# Reshaping an antibody against a glutaredoxin domain

The starting design is an antibody Fv that sits across the helices and loops of its target, a glutaredoxin domain-containing protein from Clostridiaceae.

Target: MKYLLITSKGCNRCEIAKKLLEENGMEFKEVDAFSPEGIDAILTYNTNTNPAIIDTINKRVYSISEFREFIRLKNI

Starting design: VH: EVKLLESGGGLVQPGGSQKLSCAASGFTFLVSFMSWVRQAPGKGLEWIGEIDGDGRFTNYTPSLKDKFIISRDNAKNTLYLQMSKVRSEDTALYYCARDDDYVLDYWGQGTTLTVSS VL: DIVMTQAAFSNPVTLGTSASISCRSSKSLLDYHGNDDLYWYLQKPGQSPQLLIYQGSKRFSGVPDRFSSSGSGTDFTLRISRVEAEDVGVYYCAQALENPVTFGGGTKLEIK

Modelled complex:
């Protein structure tokens, strides 16, 4: 999996992040923030947004806005 | 520099409708969440709601949900607030703000809506 | 909704001394990253609000270090050291842990 999508229950913006990854053809795994895998990812990548989008190959972390900007710049 | 400018306020009759605008510049508008906040005369701040970068997701203060519609036109770098069935308690200064992960880091000057009695 | 509570007025302060503004939330603002989802805004007379502090204690770009926020969970204090005349205005705390975003009622800082 290239991407991890860190989410939590009751997250209003998490569906936006999921659709953004899907619409751009990204291979991802959705991971609950409170699961062991989620806790490990949060600590390993030092995430600070909900949701958090993690590129595991390039070791980059994005908020939704940051990921939209990344996609925008990539398409130029 | 980030700039936000609200417009479209003025005097409105009770039960009427109004659409406010917020012109944005100095940042990549189409990737940013945006919020509307209002302030009644002599009162504090009340968050109305937000909209995502492409405009497909909106979220509102629940008690205001049926009164307001937030929209955006990314080709014009403009945010909108549509109001319906306005009442005297909707008299307020209306601000738009840039929303960076719920951080409202830049605010416009506001536009005043006055609902006549 | 999370209720944010502030006193409407601070004690008047002498220029160059310190002021403190309290904010209490009805629920802990600590998120799963270990940050308090607390914000401070200043509204100077006749102006729109401006961000001072975000994520509990982080100063926004351009905000002097004489502004600091302390506390955790439900009780927070904004401290302004060496108060200047330009610091006059209404200070709002806010939370964004849960929908809707809510503000405190605002605390007016007055100079003696």
């Amino acid at each position: 999996m290239k991407y991890l999508l860190i989410t939590s229950k009751g997250c209003n913006r998490c569906e936006i992040a999921k659709k953004l990854l899907e619409e751009n053809g990204m291979e991802f795994k959705e991971v609950d923030a409170f699961s062991p895998e989620g806790i490990d990812a949060i600590l390993t990548y030092n995430t600070n947004t909900n949701p958090a989008i993690i590129d595991t190959i390039n070791k980059r972390v994005y908020s939704i806005s940051e990921f939209r900007e990344f996609i925008r710049l990539k398409n130029i | 520099e980030v700039k936000l400018l609200e417009s479209g306020g003025g005097l409105v009759q009770p039960g009427g409708s109004q659409k406010l605008s917020c012109a944005a510049s100095g940042f990549t508008f189409l990737v940013s969440f945006m919020s509307w906040v209002r302030q009644a005369p002599g009162k504090g701040l009340e968050w109305i709601g937000e909209i995502d970068g492409d405009g497909r997701f909106t979220n509102y203060t629940p008690s205001l949900k049926d009164k307001f519609i937030i929209s955006r036109d990314n080709a014009k770098n403009t945010l909108y607030l549509q109001m319906s069935k306005v009442r005297s308690e909707d008299t307020a200064l209306y601000y738009c703000a840039r929303d960076d992960d719920y951080v409202l880091d830049y605010w416009g000057q506001g536009t005043t809506l006055t609902v006549s009695s | 909704d999370i209720v944010m509570t502030q006193a409407a007025f601070s004690n008047p302060v002498t220029l160059g001394t310190s002021a403190s503004i309290s904010c209490r939330s009805s629920k802990s603002l600590l998120d799963y990253h270990g940050n308090d989802d607390l914000y401070w805004y200043l509204q100077k007379p006749g102006q729109s609000p401006q961000l001072l502090i975000y994520q509990g204690s982080k100063r926004f770009s351009g905000v002097p270090d004489r502004f600091s926020s302390s506390g955790s969970g439900t009780d927070f204090t904004l401290r302004i050291s060496r108060v200047e005349a330009e610091d006059v205005g209404v200070y709002y705390c806010a939370q964004a842990l849960e929908n809707p975003v809510t503000f405190g009622g605002g605390t007016k800082l007055e100079i003696k």

Every structure and binding outcome here is predicted, not measured. Antibody residues are marked HC (heavy chain) or LC (light chain), unmarked residues are the target's, and numbering is sequential along each chain.

HC Glu50 and HC Asp99 form salt bridges with Arg13, HC Asp52 and HC Asp54 with Arg68, and HC Arg56 with Glu23. Amid these charges, HC Phe33 and HC Phe57 cover Ile16, while LC Tyr32 and LC His33 meet the loop from Thr47 to Asn50.

## HC Phe57 to Val and HC Asp101 to His

HC Phe57 lies against Asn12 and Ile16, and HC Asp101 against Thr49. What happens with valine and histidine in their places?

Predicted binding is far weaker, and no reliable complex emerges. Lost cover over Ile16 may contribute, but the two changes cannot be separated.

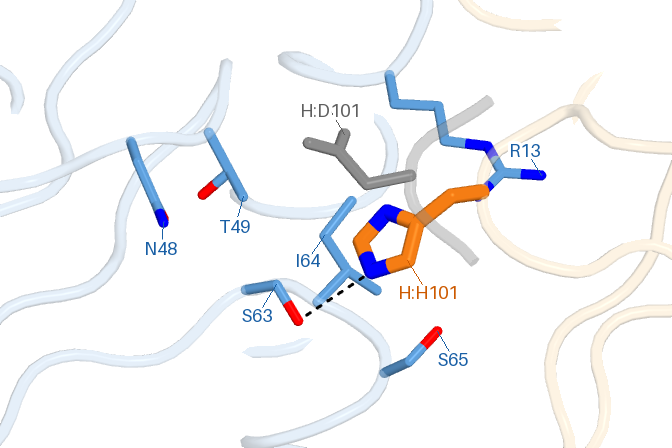
HC Asp101 to His, with the old side chain gray, the new one orange, and target residues including Thr49 and Ser63 blue. The close-ups each come from a single predicted structure, whose polar contacts are dashed; some don't hold up in repeat predictions, and the text doesn't count them.

## HC Phe57 to Tyr

Suppose that ring on Asn12 and Ile16 gains a hydroxyl. Does it matter?

The mutant comes out ahead in the prediction and becomes the best design so far. Tyrosine touches the same residues, so the contacts do not explain the gain.

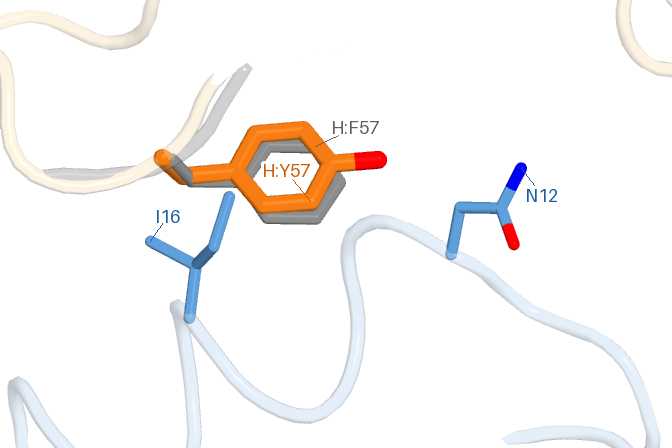
HC Phe57 to Tyr, beside Asn12 and Ile16.

## HC Asp99 to Trp

HC Asp99 pairs with Arg13. Arginine can also stack on aromatic rings, so how does tryptophan fare?

Predicted affinity is lower, and the aspartate stays. Tryptophan does lie against Arg13, but the salt bridge is gone and HC Tyr102 loses its hold on that arginine. A ring seems a poor exchange for the charge.

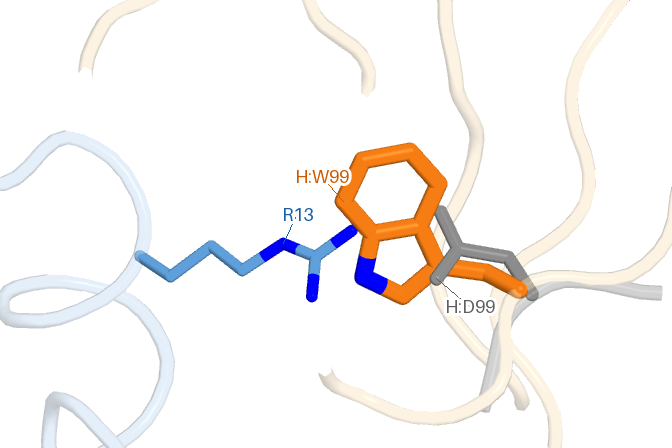
HC Asp99 to Trp, beside Arg13.

## HC Phe33 to Leu

HC Phe33 touches Arg13, Ile16 and Ile64. What does leucine, also hydrophobic, do here?

The predicted effect is strongly negative, with no dependable placement of the antibody. Leucine probably lacks the breadth to span these residues.

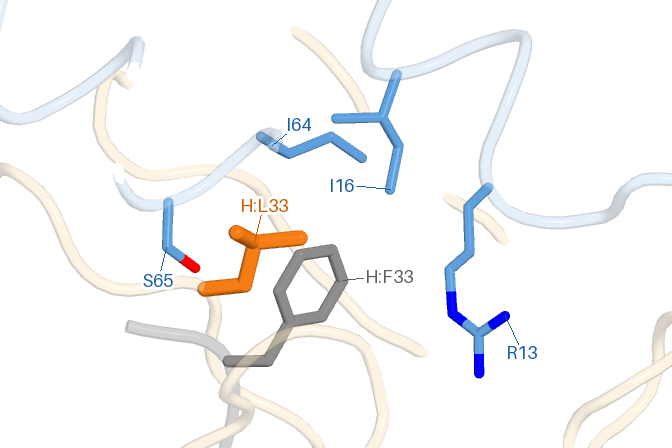
HC Phe33 to Leu, among Arg13, Ile16 and Ile64.

## HC Leu30 to Phe and HC Gly53 to Tyr

HC Leu30 grazes Arg68 and Arg72, and HC Gly53 just reaches Arg68. What follows when both become aromatic?

This mutant falls far behind in the prediction. HC Phe30 meets Arg72 and makes a backbone hydrogen bond to Arg68, while HC Tyr53 reaches Ile16, Ile64 and Arg68. However, HC Asp52 loses its salt bridge to Arg68, which may outweigh the added contact.

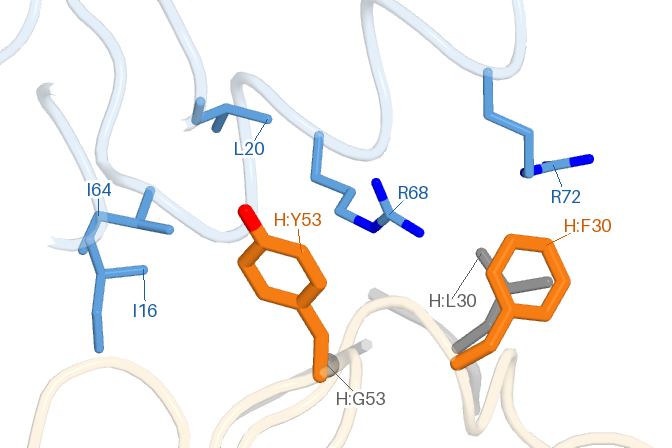
HC Gly53 to Tyr and HC Leu30 to Phe, with Ile16, Ile64, Arg68 and Arg72.

## HC Leu30 to Tyr and LC Tyr32 to Leu

HC Leu30 only skims Arg68 and Arg72, whereas LC Tyr32 nestles among Ile6, Ser8, Ala33, Phe34 and Ile42 and hydrogen-bonds to Asn50. What if they trade residue types?

Predicted affinity is much lower. HC Tyr30 gains a hydrogen bond to Arg72, but LC Leu32 reaches only Ala33, Phe34 and Asn50, without a hydrogen bond. The underfilled pocket is the likelier cause, though neither change is isolated.

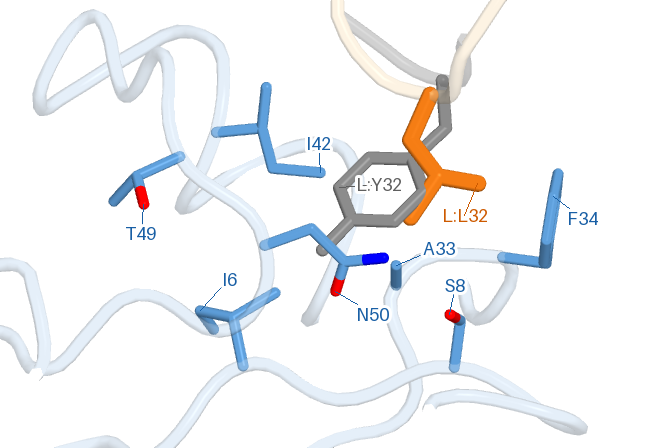
LC Tyr32 to Leu, among Ile6, Phe34, Ile42 and Asn50.

## HC Asp54 to Phe

HC Asp54 rests against Arg68 in a salt bridge. How does this arginine respond to a ring?

Predicted binding is much weaker, and the bound arrangement is uncertain. Lost charge, added bulk or both could be responsible.

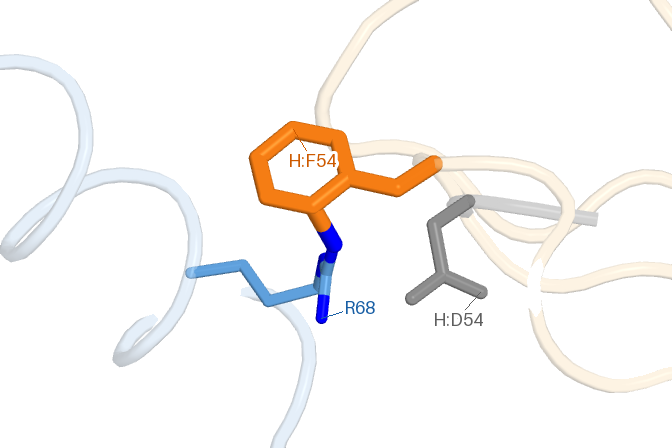
HC Asp54 to Phe, beside Arg68.

## HC Asp54 to Glu and HC Asp101 to Glu

These acids contact Arg68 and Thr49, respectively. What if each keeps its charge and grows by one carbon?

The predicted effect is large and negative. Both keep their partners, but HC Glu54 comes close to Glu23, and LC His33 loses a hydrogen bond to the Thr49 backbone. Repulsion from Glu23 is plausibly part of the cost.

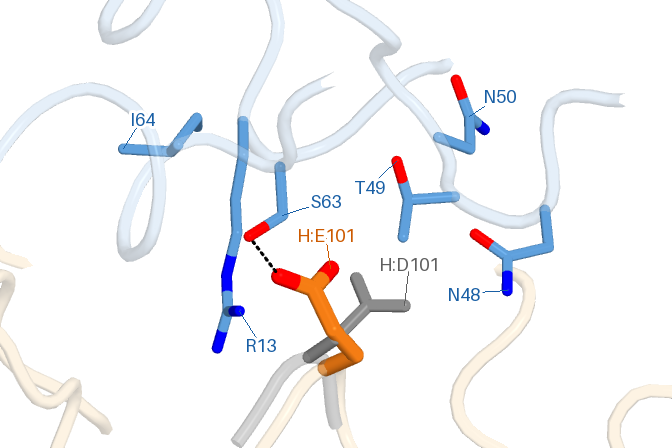
HC Asp101 to Glu, near Asn48, Thr49 and Ser63.

## HC Ser32 to Tyr

HC Ser32 makes only glancing contact with Ser65. What does a much larger side chain bring?

Predicted binding is stronger, and this change joins HC Tyr57 in the best design so far. The tyrosine settles against Ser65, probably filling space that serine leaves open.

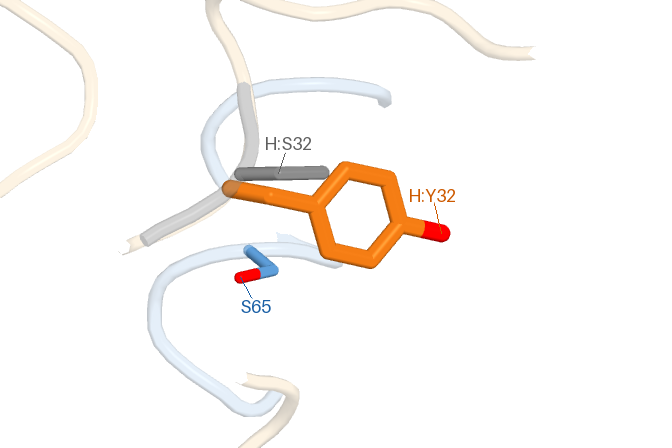
HC Ser32 to Tyr, beside Ser65.

## LC His33 to Phe and LC Asn99 to Gly

LC His33 hydrogen-bonds to Thr47, Asn50 and the backbones of Thr47 and Thr49, while LC Asn99 brushes Asn12. How do phenylalanine and glycine compare?

The pair comes out behind in the prediction and is dropped. LC Phe33 lies along Ile42 and the same loop but makes none of those hydrogen bonds, and LC Gly99 still brushes Asn12. The loop appears to prefer a polar partner, although the glycine may also matter.

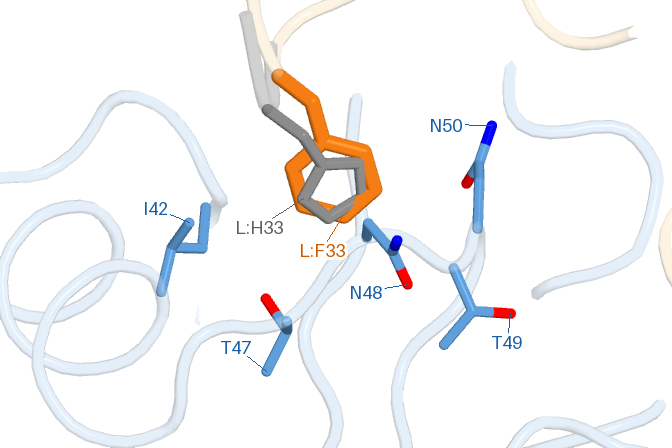
LC His33 to Phe, with Ile42 and Thr47 through Asn50.

## HC Phe33 to Tyr and HC Asp100 to Ala

HC Phe33 spans Arg13, Ile16 and Ile64, and HC Asp100 lightly touches Ser63 and Ser65. What comes of adding a hydroxyl to one and trimming the other?

Predicted affinity is far lower. HC Tyr33 loses Ile64, HC Ala100 has no lasting contact, and the HC Val31 backbone gives up its hydrogen bond to Ser65. Either change could be at fault.

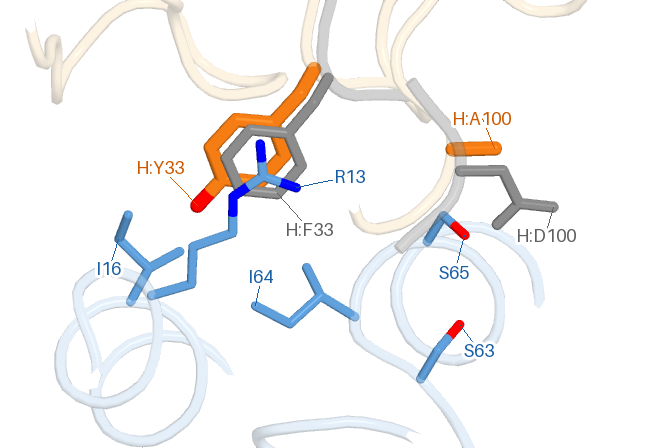
HC Phe33 to Tyr and HC Asp100 to Ala, with Arg13, Ile16, Ile64 and Ser65.

## HC Phe33 to Tyr

What, then, does the hydroxyl do alone, on the ring that meets Arg13, Ile16 and Ile64?

It is enough to make predicted binding far weaker, leaving no trustworthy model of the complex. Taken with the leucine mutant, this suggests that the site needs a full ring with a nonpolar tip.

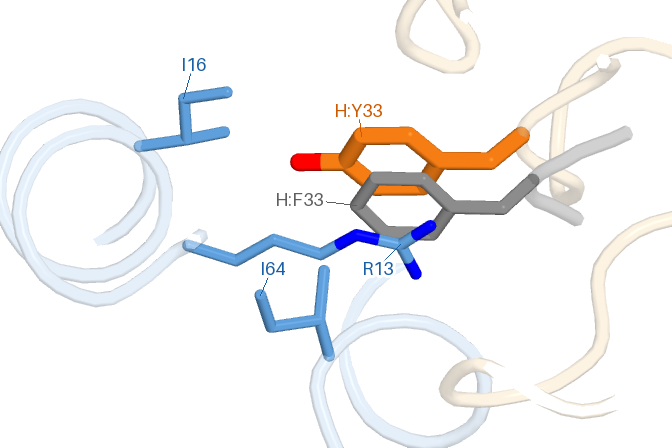
HC Phe33 to Tyr, among Arg13, Ile16 and Ile64.

## HC Leu30 to Val

HC Leu30 sits at the fringe of Arg68 and Arg72. Does shortening it make a difference?

Predicted affinity is about the same, so leucine stays. Valine's contact is just as faint, presumably leaving little to gain or lose.

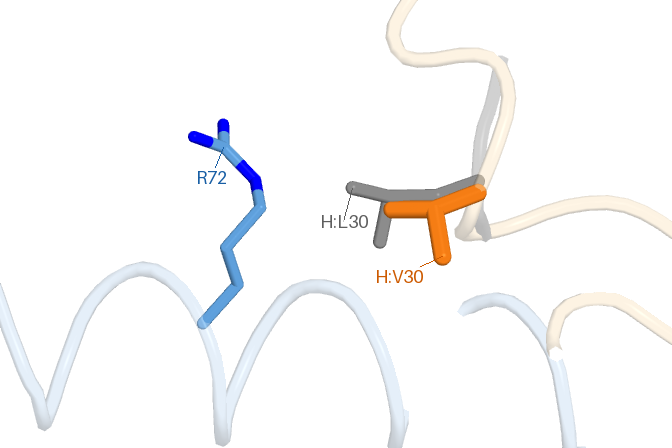
HC Leu30 to Val, beside Arg72.

## HC Tyr57 to Leu and HC Asp100 to Phe

In the best design so far, HC Tyr57 covers Ile16 and hydrogen-bonds to Lys19, while HC Asp100 skims Ser63 and Ser65. What if the first loses a ring and the second gains one?

The mutant lands far behind in the prediction. HC Leu57 keeps Ile16 but not Lys19. HC Phe100 meets Ser65 and Glu66, while HC Val31 loses its bond to Ser65 and its contact with Arg68. Both the missing tyrosine and crowding near Ser65 may count.

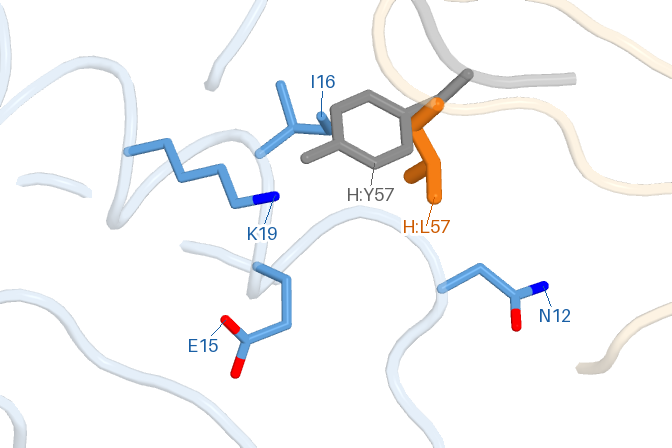
HC Tyr57 to Leu, with Asn12, Glu15, Ile16 and Lys19.

## HC Gly53 to Lys

HC Gly53 grazes Arg68 from between the acids that hold it. How does lysine fare there?

The predicted effect is sharply negative, and the antibody finds no convincing fit. Lysine may repel Arg68, but the earlier mutant with tyrosine here also suffers, so lack of room is another plausible reason.

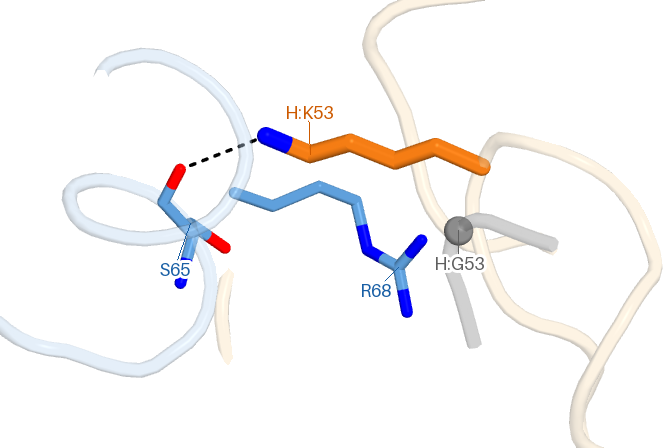
HC Gly53 to Lys, near Ser65 and Arg68.

## HC Leu30 to Tyr and LC His33 to Asn

HC Leu30 hardly reaches Arg68 and Arg72, and LC His33 hydrogen-bonds along the Thr47 loop. What do tyrosine and asparagine make of these sites?

Predicted affinity is higher, and both changes are carried forward. HC Tyr30 rests on Arg72, and LC Asn33 keeps hydrogen bonds to Thr47 and the Thr49 backbone, as its polar amide allows. HC Asp100 and HC Asp101 gain bonds to Ser65 and Thr49, respectively, though HC Val31 loses its bond to Ser65. Neither change can take sole credit, but the result points further toward LC Leu32 as the trouble in the earlier HC Tyr30 mutant.

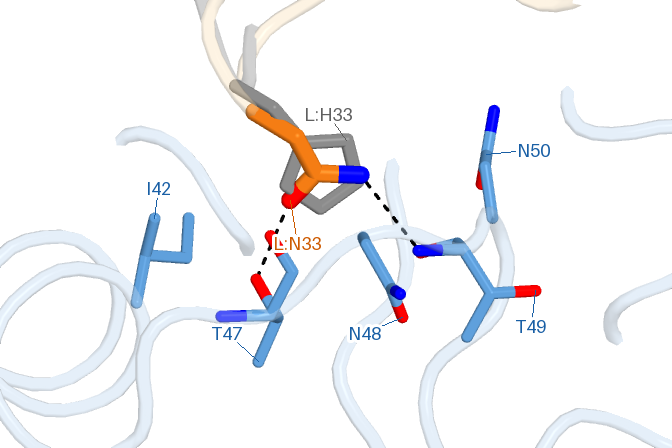
LC His33 to Asn, with Ile42 and Thr47 through Asn50.

## LC Leu97 to Ile

LC Leu97 has no consistent contact with the target. Does moving its branch point have an indirect effect?

Predicted binding is essentially unchanged, and leucine is retained. Isoleucine does not engage the target either, which probably explains the tie.

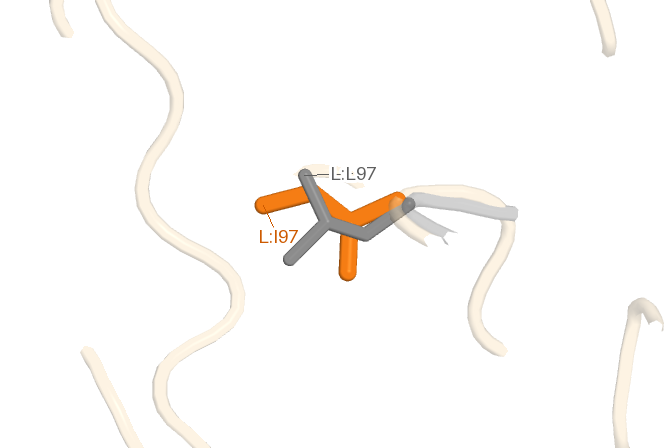
LC Leu97 to Ile, with no target residue near enough to show.

## HC Asn59 to Phe and HC Val103 to Thr

HC Asn59 just brushes Asn12, and HC Val103 has no stable target contact. What results when one turns aromatic and the other polar?

The predicted effect is positive, and both changes are kept. HC Phe59 lies against Asn12 and Ile16, while HC Thr103 stays off the target. HC Tyr102 shifts its hydrogen bond from Arg13 to the Asn50 backbone. Extra cover over Ile16 is a likely contributor, though the threonine may act indirectly.

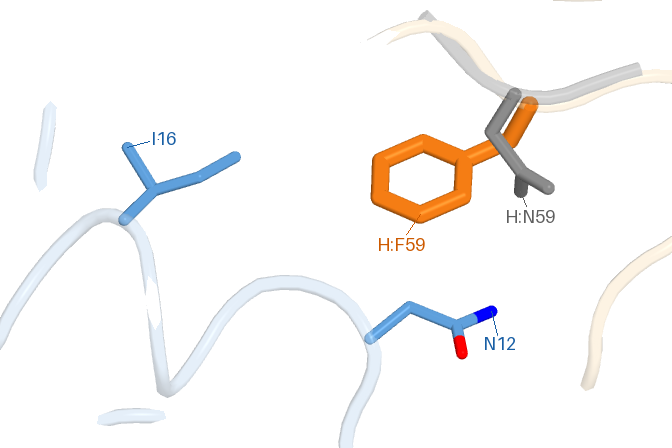
HC Asn59 to Phe, beside Asn12 and Ile16.

## What this target wants

That last mutant is the best design overall, with a confidently modelled interface and far stronger predicted binding than the start. It carries HC Tyr30, HC Tyr32, HC Tyr57, HC Phe59, HC Thr103 and LC Asn33.

Final design: VH: EVKLLESGGGLVQPGGSQKLSCAASGFTFYVYFMSWVRQAPGKGLEWIGEIDGDGRYTFYTPSLKDKFIISRDNAKNTLYLQMSKVRSEDTALYYCARDDDYTLDYWGQGTTLTVSS VL: DIVMTQAAFSNPVTLGTSASISCRSSKSLLDYNGNDDLYWYLQKPGQSPQLLIYQGSKRFSGVPDRFSSSGSGTDFTLRISRVEAEDVGVYYCAQALENPVTFGGGTKLEIK

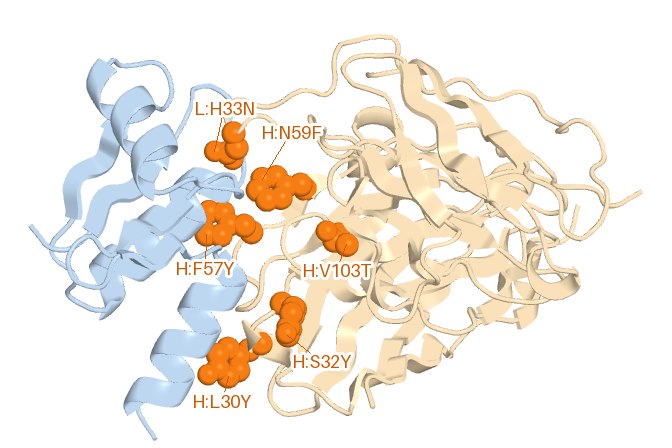
The final complex, with the target pale blue, the antibody pale orange and the changed side chains as orange spheres.

The predictions favor an aromatic center flanked by acids. HC Phe33 meets Ile16 and Ile64, with HC Tyr57 and HC Phe59 extending the cover over Ile16. HC Glu50 and HC Asp99 hold Arg13, the short acids HC Asp52 and HC Asp54 hold Arg68, and HC Arg56 answers Glu23.

Farther out, they favor the large LC Tyr32 in its pocket, a hydrogen-bonding side chain at LC position 33, and tyrosines at HC positions 30 and 32 against Arg72 and Ser65. They disfavor shrinking HC Phe33 or giving it a hydroxyl, enlarging HC Gly53, trading salt bridges for rings, and bringing an acid close to Glu23. Added bulk tends to pay in these models only where the salt bridges and the key neighboring contacts survive it.